# Fitting a nanobody to a DUF3764 protein

How do you grip a patch of protein where greasy side chains, exposed backbone and charges of both signs lie close together? Covering the hydrophobic parts is useful, but any polar group buried along with them needs a partner to replace water. That is the problem this site on a bacterial DUF3764 domain-containing protein poses for a 119-residue nanobody. All structures and binding changes here are computed, not measured in the lab.

Target: MMAFETSVFTFRISVPFEQWAAIFDSEDIRKMHDENGIQPLYRGVSEDDPMKVIVIHQAEAGVAKAFFEASREPIEAGGHIWDSTEITLWKAG

Starting nanobody: EVQLVESGGGVVQPGGSLRLSCAASGFPVDELVMYWYRQAAGIERELIASIVNEDSIYYVDSVKGRFTISRDNSENTMYLQMNSLRAEDTGLYYCAADNLKAKSDGPYWGQGTLVTVSS

Backbone model:
């Protein structure tokens, strides 16, 4: 079994969080996560900045980041401001 | 550093039009994600429009079809064309911007411009 990796994405959005979240929570995105071996652990919005979003994924190492980098067009279509993205990678130890 | 200055607010009758301007300095407007917010008395600031580029524009339902966001790169200015104004459009209008090149430098805010639609 490959080591699991937790990936934390923070980014800004150009639409209200509720609109972004409706797309993120959609059946199509759920299927896409499942097909790519990605478990979405959390998604939320900053209490102090309504346009700042956090997403936490868990997958085999490299998988979530590769999926993100390969999916620029549909991700931007949901309101994600691509160049605002910060990614940090974590392992349980 | 991005600086934003709004102008174009004023008093207008219902059904009238106004064009708001947001002059940017410090970065070209085509490198910014830009927003218009509206704040009515006693209410939290509401996002009413945003522009990433001409193919990626958002409007809140209450202004869709009446307001148009645009940018002029040569003037380094964003605009909000507001048509068919209603009393409920009264409020303080702010522009805001995120700098696409500087991930931790935002958002930047203008001081606001007042729009009054007298009924």
């Amino acid at each position: 079994m490959m080591a699991f990796e937790t990936s934390v994405f923070t980014f800004r959005i150009s639409v209200p969080f509720e609109q972004w979240a409706a797309i993120f929570d959609s059946e199509d995105i759920r299927k896409m996560h499942d097909e790519n071996g990605i478990q979405p652990l959390y998604r939320g919005v900053s209490e102090d900045d309504p346009m700042k979003v956090i997403v936490i994924h868990q997958a085999e190492a490299g998988v979530a980041k590769a999926f993100f980098e390969a999916s620029r067009e549909p991700i931007e279509a949901g309101g994600h401001i691509w160049d605002s993205t910060e990614i940090t990678l974590w392992k349980a130890g | 550093e991005v600086q934003l200055v709004e102008s174009g607010g004023g008093v207008v009758q219902p059904g009238g039009s106004l064009r708001l301007s947001c002059a940017a300095s410090g970065f070209p407007v085509d490198e910014l994600v830009m927003y218009w917010y509206r704040q009515a008395a006693g209410i939290e600031r509401e996002l009413i429009a945003s522009i990433v580029n001409e193919d990626s524009i958002y409007y809140v339902d209450s202004v869709k079809g009446r307001f148009t966001i645009s940018r002029d790169n040569s003037e380094n200015t964003m605009y909000l064309q507001m048509n068919s104004l209603r009393a409920e459009d009264t409020g303080l209008y702010y522009c805001a911007a995120d700098n696409l090149k500087a991930k931790s430098d935002g958002p930047y805010w203008g001081q606001g411009t007042l729009v009054t639609v007298s009924s």

Numbering runs sequentially along each chain, without an antibody scheme. Each mutant is compared with the reference, the best design so far, which is initially the starting nanobody.

## CDR1 and the target's backbone

Y35H changes the binder's Tyr35, a CDR1 residue that hydrogen-bonds to the backbone of target Ile13. What is the expected binding outcome?

Result: Probably diminished binding. The mutant cannot be placed confidently on the target. Histidine can form hydrogen bonds too, but it may be too short to reach this partner.

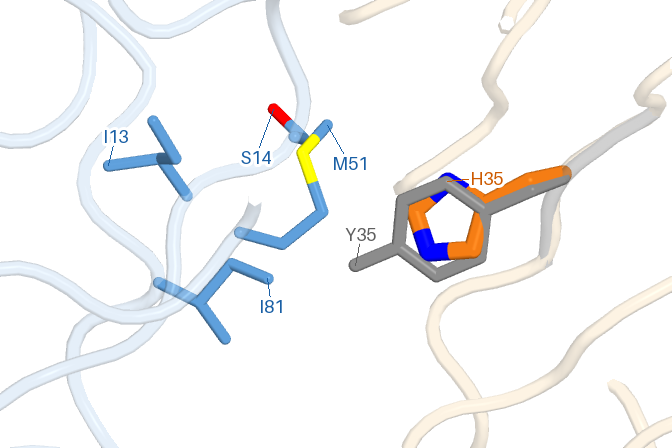
Y35H laid onto the reference pose, with the old side chain gray, the new one orange and target Ile13, Ser14, Met51 and Ile81 blue. Each close-up shows one of several predicted models, with close polar atoms joined by dashes; the description keeps to bonds found in a majority of the models.

## CDR2 and the patch around target Pro16

The binder's Tyr58, in CDR2, rests against target Val15, Pro16 and Gln19. Is the Y58A mutant's predicted binding stronger or weaker?

Result: Weaker. No reliable pose emerges. Alanine's methyl group presumably leaves bare the surface that the ring covers.

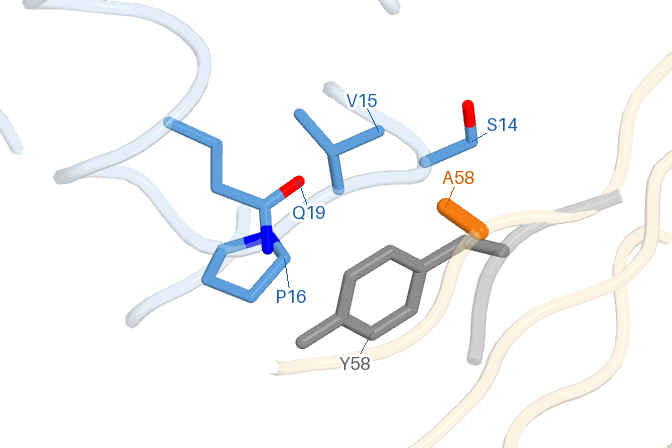
Y58A beside target Val15, Pro16 and Gln19.

Y58H offers the same patch an imidazole in place of tyrosine's phenol. Is a gain, a loss or no change predicted?

Result: Loss. The binding geometry is again uncertain. A ring alone seems insufficient, perhaps because histidine is smaller and more polar.

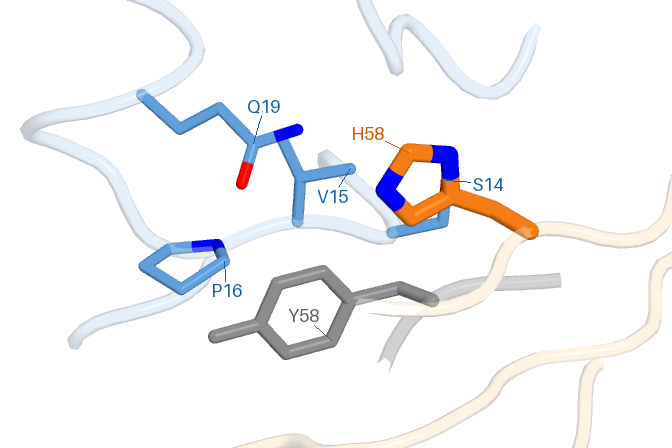
Y58H beside target Val15, Pro16 and Gln19.

Y58W replaces that tyrosine with a larger, fused ring system. Is it modelled as affinity-enhancing, affinity-reducing or affinity-neutral?

Result: Affinity-enhancing in the prediction, and this mutant becomes the reference. Trp58 keeps the packing and adds a hydrogen bond to target Gln19. Elsewhere, binder Ser50 settles against target Ser14, and binder Leu100 against target Ile81 and Asp83. Indole probably suits this mixed patch because it combines a broad hydrophobic face with a hydrogen-bond donor.

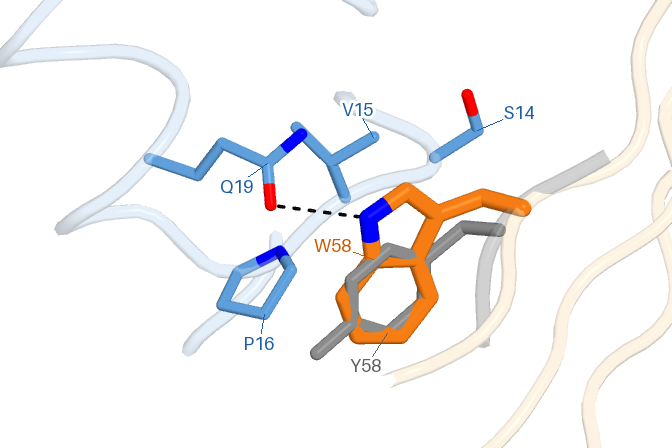
Y58W beside target Val15, Pro16 and Gln19.

## Polar contacts from target Arg12 to Gln19

The binder's Ser50, in CDR2, touches target Ser14 and hydrogen-bonds to its backbone. What is S50R expected to do?

Result: Probably greatly diminished binding. The complex has no dependable arrangement. A long, charged arginine likely cannot fit where serine sits so close to the target's main chain.

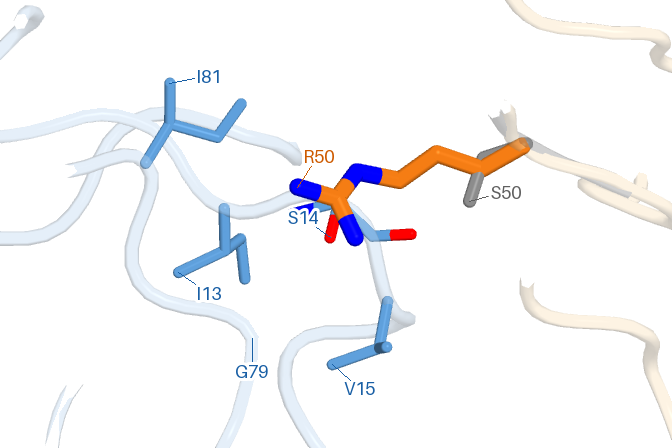
S50R laid onto the reference pose, near target Ile13, Ser14, Val15 and Ile81.

In CDR3, the binder's Asp98 lies against target Arg12 and forms a salt bridge with it. D98Q removes the charge. Should we expect stronger or weaker binding?

Result: Neither; about equal, so Asp98 stays. Gln98 still touches Arg12 and hydrogen-bonds to it, as the backbone of binder Lys103 now does. Binder Tyr35 and Val52 gain packing with target Met51 and Ile81 respectively, while binder Leu100 loses its packing. These exchanges may offset the missing salt bridge.

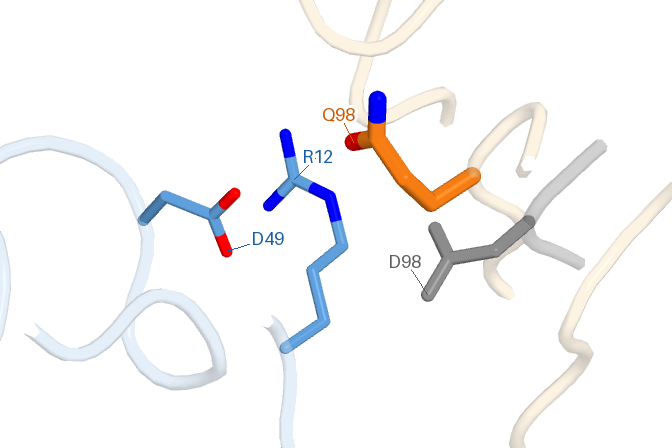
D98Q with target Arg12 and Asp49.

W58F puts phenylalanine where the binder's Trp58 covers target Val15 and Pro16 and hydrogen-bonds to Gln19. Predicted gain, loss or no change?

Result: Loss. No convincing pose is found. Phenylalanine has less surface and no donor, and either shortfall could matter.

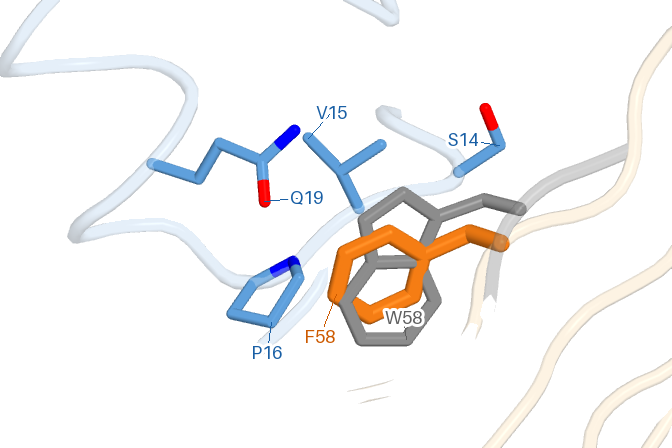
W58F beside target Val15, Pro16 and Gln19.

Y35F, S50G and D98S together remove the binder's hydroxyls that bond to the backbone of target Ile13 and Ser14, and the carboxylate that pairs with target Arg12. How would you categorise their predicted effect on affinity?

Result: Strongly affinity-reducing, as computed. The nanobody has no well-defined placement. Losing these polar links at once probably undermines the fit, although the blame cannot be divided among the mutations.

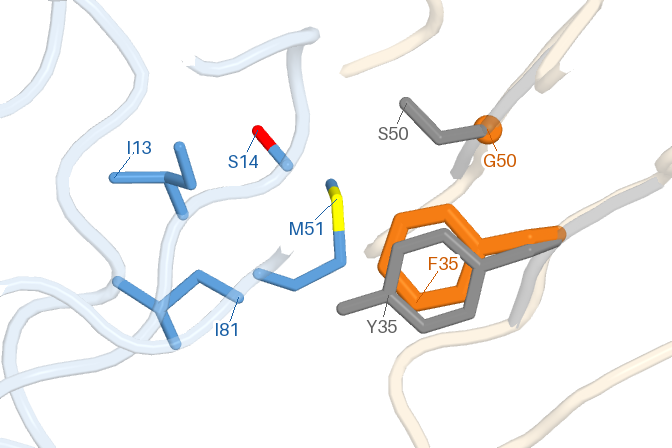
Y35F and S50G laid onto the reference pose, with target Ile13, Ser14, Met51 and Ile81.

## CDR3, CDR2 and the surface near target Asp83

The binder's Asp105, in CDR3, has no consistent partner on the target. What binding outcome is expected from D105W?

Result: Probably improved binding, and the reference now carries both Y58W and D105W. Trp105 lies against target Arg12, Asp83 and Ser84. Its broad ring probably reaches surface that aspartate cannot, and removing a negative charge near Asp83 may also help.

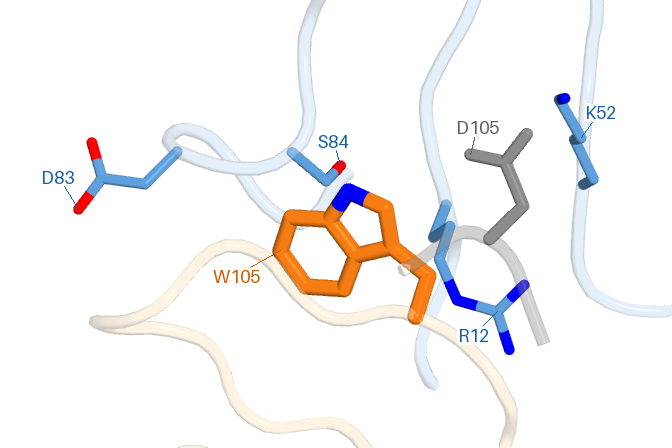
D105W with target Arg12, Lys52, Asp83 and Ser84.

W58Y, N99F and K103R come as a set. The binder's Trp58 covers target Val15, Pro16 and Gln19, while in CDR3 its Asn99 makes no lasting contact and its Lys103 grazes target Asp83. Stronger or weaker predicted binding?

Result: Weaker. Tyr58 loses Gln19, Phe99 only brushes target Arg12, and Arg103 finds no regular partner. Binder Trp105 leaves target Arg12 and Ser84. In return, binder Tyr35 and framework Leu47 reach target Met51, and Tyr35 recovers a bond to target Ile13 that the reference lacks. Given the earlier comparison of tyrosine and tryptophan, W58Y is a plausible contributor, but this mutant does not isolate it.

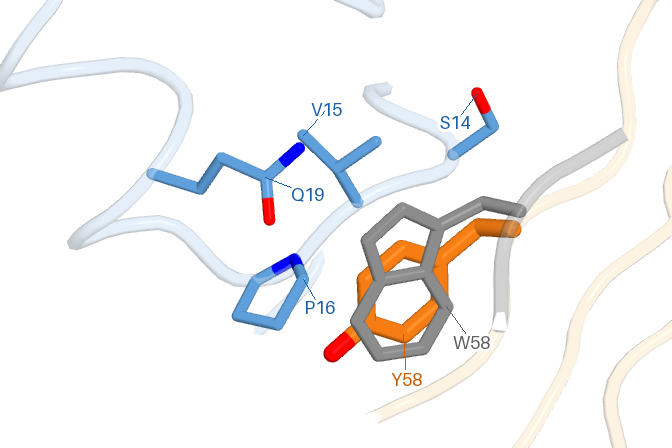
W58Y beside target Val15, Pro16 and Gln19.

In the current reference, CDR3's Leu100 only skims target Ile81 and Asp83. Does L100Y bring a computed gain, loss or no change?

Result: Loss. Tyr100 presses against Asp83 but no longer reaches Ile81. A rigid ring may fit here less well than a branched aliphatic chain.

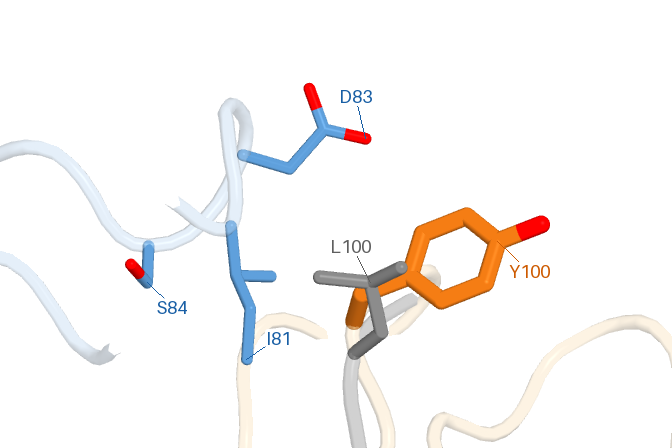
L100Y with target Ile81, Asp83 and Ser84.

K103R alone keeps the positive charge of the binder lysine that grazes target Asp83. Is it predicted to enhance affinity, reduce it or be neutral?

Result: Affinity-neutral in the model, so Lys103 stays. Arg103 hydrogen-bonds to the backbone of Asp83 and forms a salt bridge with target Glu86. These bonds may only repay the cost of taking charged groups out of water.

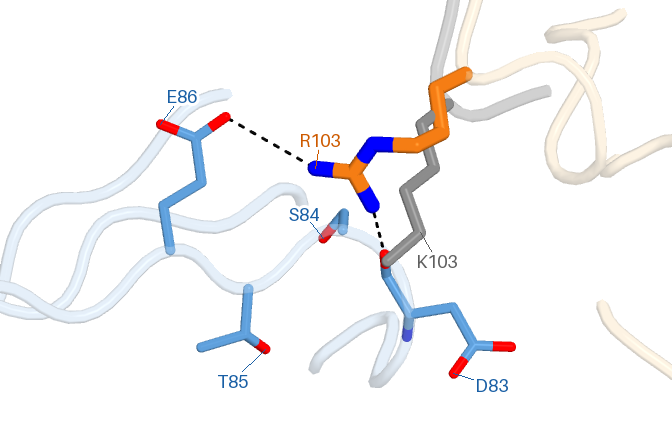
K103R with target Asp83, Ser84, Thr85 and Glu86.

S50T adds a methyl group to the CDR2 serine that bonds to the backbone of target Ser14. What is the expected outcome?

Result: Probably unchanged binding, and Ser50 is retained. Thr50 keeps the bond and nestles against Ser14, while binder Val52 meets target Ile81. Unlike arginine, another small hydroxyl side chain seems to fit.

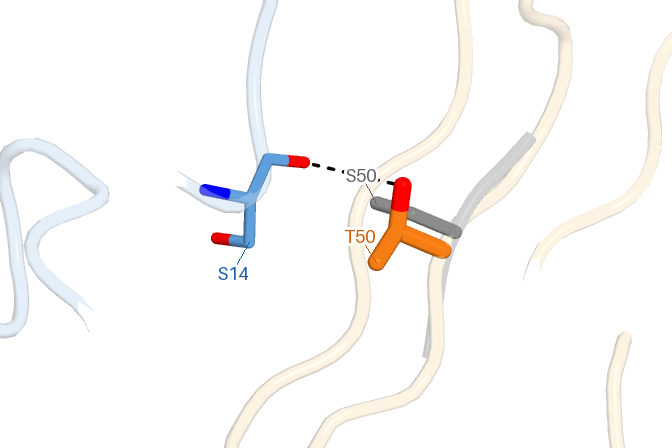
S50T beside target Ser14.

L100W puts tryptophan in place of the binder leucine that lightly touches target Ile81 and Asp83. Which word fits its modelled binding, stronger or weaker?

Result: Weaker. Like tyrosine, Trp100 leans on Asp83 and misses Ile81. Covering a carboxylate with a bulky ring is probably a poor trade for even a light hydrophobic contact.

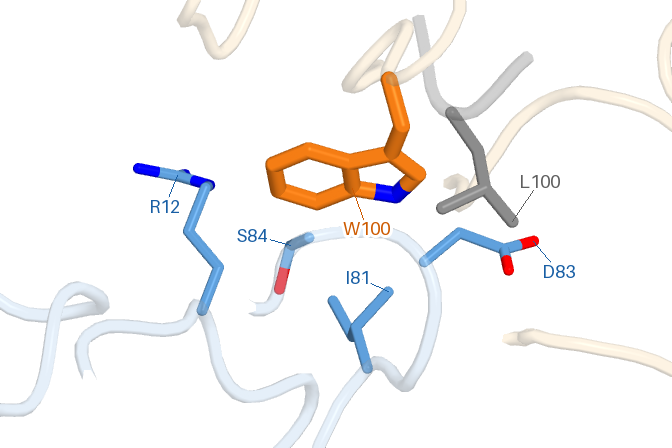
L100W with target Arg12, Ile81, Asp83 and Ser84.

L100F swaps the same leucine for a purely hydrocarbon ring. Gain, loss or no change in the prediction?

Result: Loss. Phe100 makes only glancing contact with target Asp83. All three aromatics trail leucine whether or not they carry a polar group, which points to size or shape.

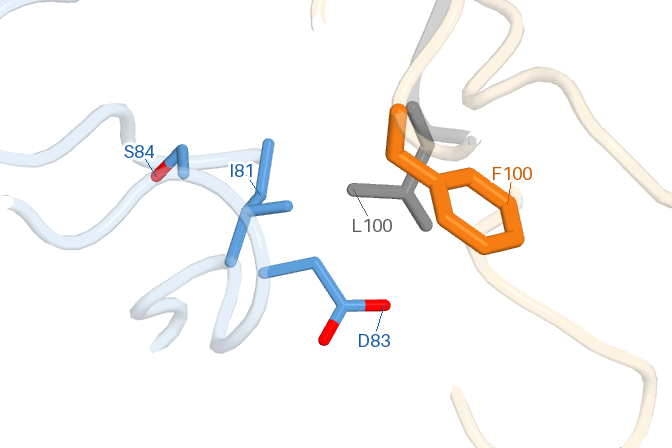
L100F with target Ile81, Asp83 and Ser84.

## Around the rim of the interface

S50N, L100K and G106S are made together. Binder Ser50 bonds to target Ser14, binder Leu100 skims target Ile81 and Asp83, and CDR3's Gly106 brushes target Arg12 and Asp49. Is the set expected to be affinity-enhancing, affinity-reducing or affinity-neutral?

Result: Predicted to be affinity-reducing. The pose shifts. Asn50 keeps the Ser14 bond, Lys100 pairs backbone to backbone with target Ser84, and Ser106 has no stable contact. Binder Lys103 gains target Lys52 and Glu86, but binder Leu47 comes off target Val15 and Pro16, and binder Trp105 off Arg12. The lost packing may outweigh the new bonds, though no single mutation can be blamed.

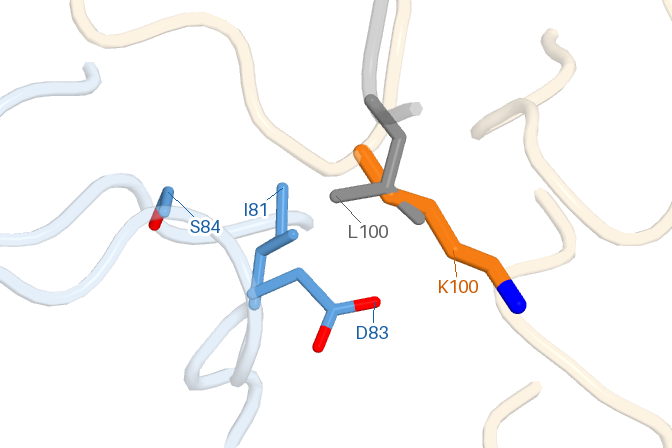
L100K with target Ile81, Asp83 and Ser84.

G106Y adds a large side chain where the binder's glycine just meets target Arg12 and Asp49. What should happen to binding?

Result: Probably diminished binding. Tyr106 does not engage the target consistently, although binder Tyr35 gains contact with target Ser14. The contacts explain little here; CDR3 may need glycine's small size or flexibility.

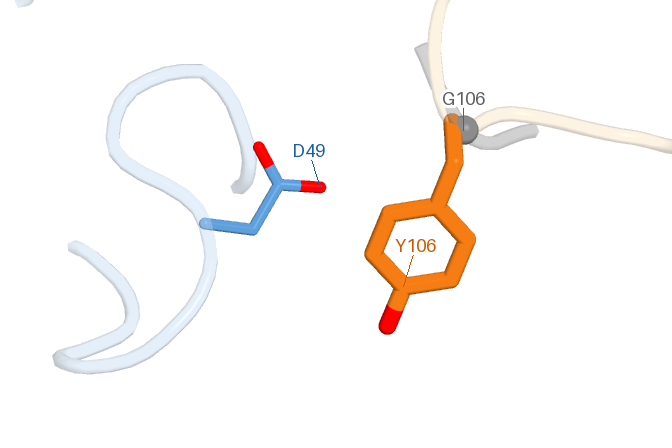
G106Y near target Asp49.

V52Q, K103Y and W105L span CDR2 and CDR3. Binder Val52 and Lys103 graze target Ser14 and Asp83 respectively, and binder Trp105 covers target Arg12, Asp83 and Ser84. Is predicted binding stronger or weaker?

Result: Much weaker. Gln52 bonds to the backbone of target His80 and touches Ile81, Tyr103 meets target Ser84, and binder Tyr35 meets target Ser14. Leu105, however, holds none of tryptophan's contacts. That loss may contribute, but it cannot be separated from the other mutations.

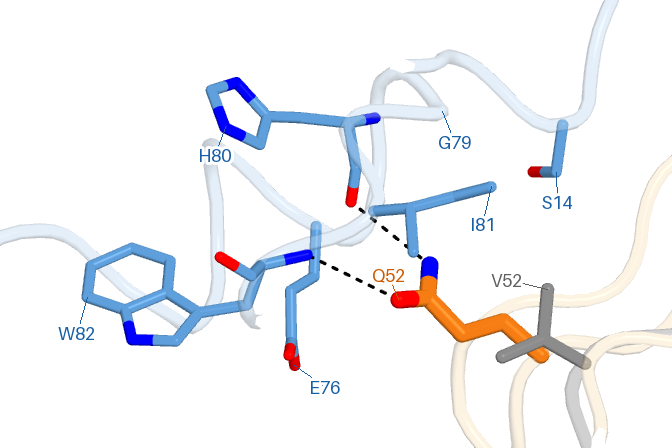
V52Q with target Ser14, Gly79, His80 and Ile81.

N99F, K103R and W105D all fall in CDR3. They replace an asparagine with no regular partner, the lysine grazing target Asp83, and the tryptophan covering target Arg12, Asp83 and Ser84. Predicted gain, loss or no change?

Result: Gain, and this mutant becomes the reference. Asp105 makes no lasting contact, but the backbones of Phe99 and Arg103 hydrogen-bond to Arg12. Binder Tyr35 regains its bond to target Ile13 and touches Met51, and binder Val52 meets target Ile81. Because the new CDR3 bonds use main-chain atoms, the combination may work by reshaping the loop. No one mutation can take the credit.

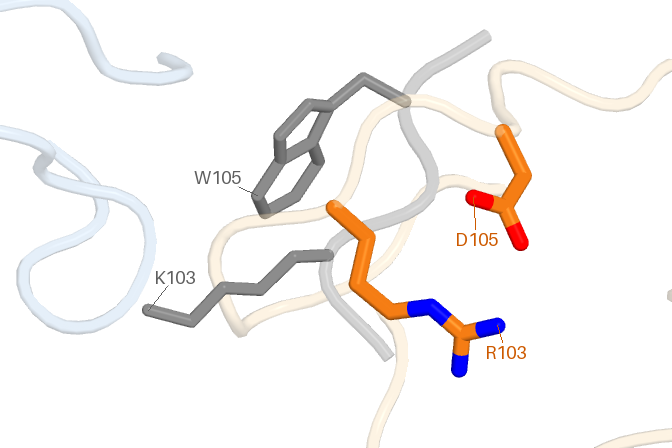
W105D and K103R, with the earlier binder laid onto the mutant's pose.

## The whole interface

The best design carries Y58W, N99F and K103R, with position 105 back at its original aspartate. Its predicted binding ranks far above that of the start, although the modelled interface is only moderately confident.

Best design: EVQLVESGGGVVQPGGSLRLSCAASGFPVDELVMYWYRQAAGIERELIASIVNEDSIWYVDSVKGRFTISRDNSENTMYLQMNSLRAEDTGLYYCAADFLKARSDGPYWGQGTLVTVSS

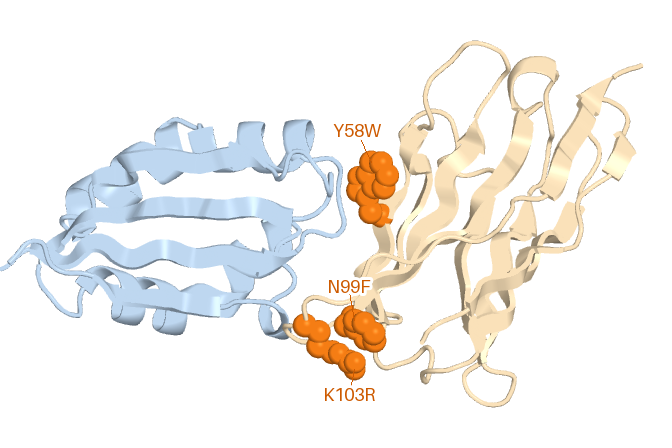
The final complex, with the target pale blue, the binder pale orange and side chains that differ from the start as orange spheres.

What does this target want from a binder? The predictions favor broad hydrophobic cover over target Val15 and Pro16, supplied by binder Leu47 and Trp58. Tryptophan, which also bonds to target Gln19, outranks everything else tried at position 58. Binder Val33 and Val52 provide compact hydrophobic contacts with target Ile81, while the backbone of target Ile13 and Ser14 is best served by a long-reaching tyrosine at binder position 35 and a small serine or threonine at 50.

Around target Arg12, the predictions favor a polar partner at binder position 98, either aspartate or glutamine, and a CDR3 that offers its backbone. In the best design, the main chain of binder Phe99, Lys101 and Arg103 bonds to Arg12, and that of binder Leu100 and Ala102 pairs with the backbone of target Ser84 and Asp83. Tryptophan at binder position 105 helps in one version of this loop, but the best design does without it.

The predictions argue against histidine at binder position 35, arginine at 50, smaller side chains at 58, aromatics at 100 and tyrosine at 106, and against stripping the polar contacts at 35, 50 and 98 together. They also caution against trusting a new salt bridge or hydrogen bond in isolation, especially when it comes at the expense of existing packing.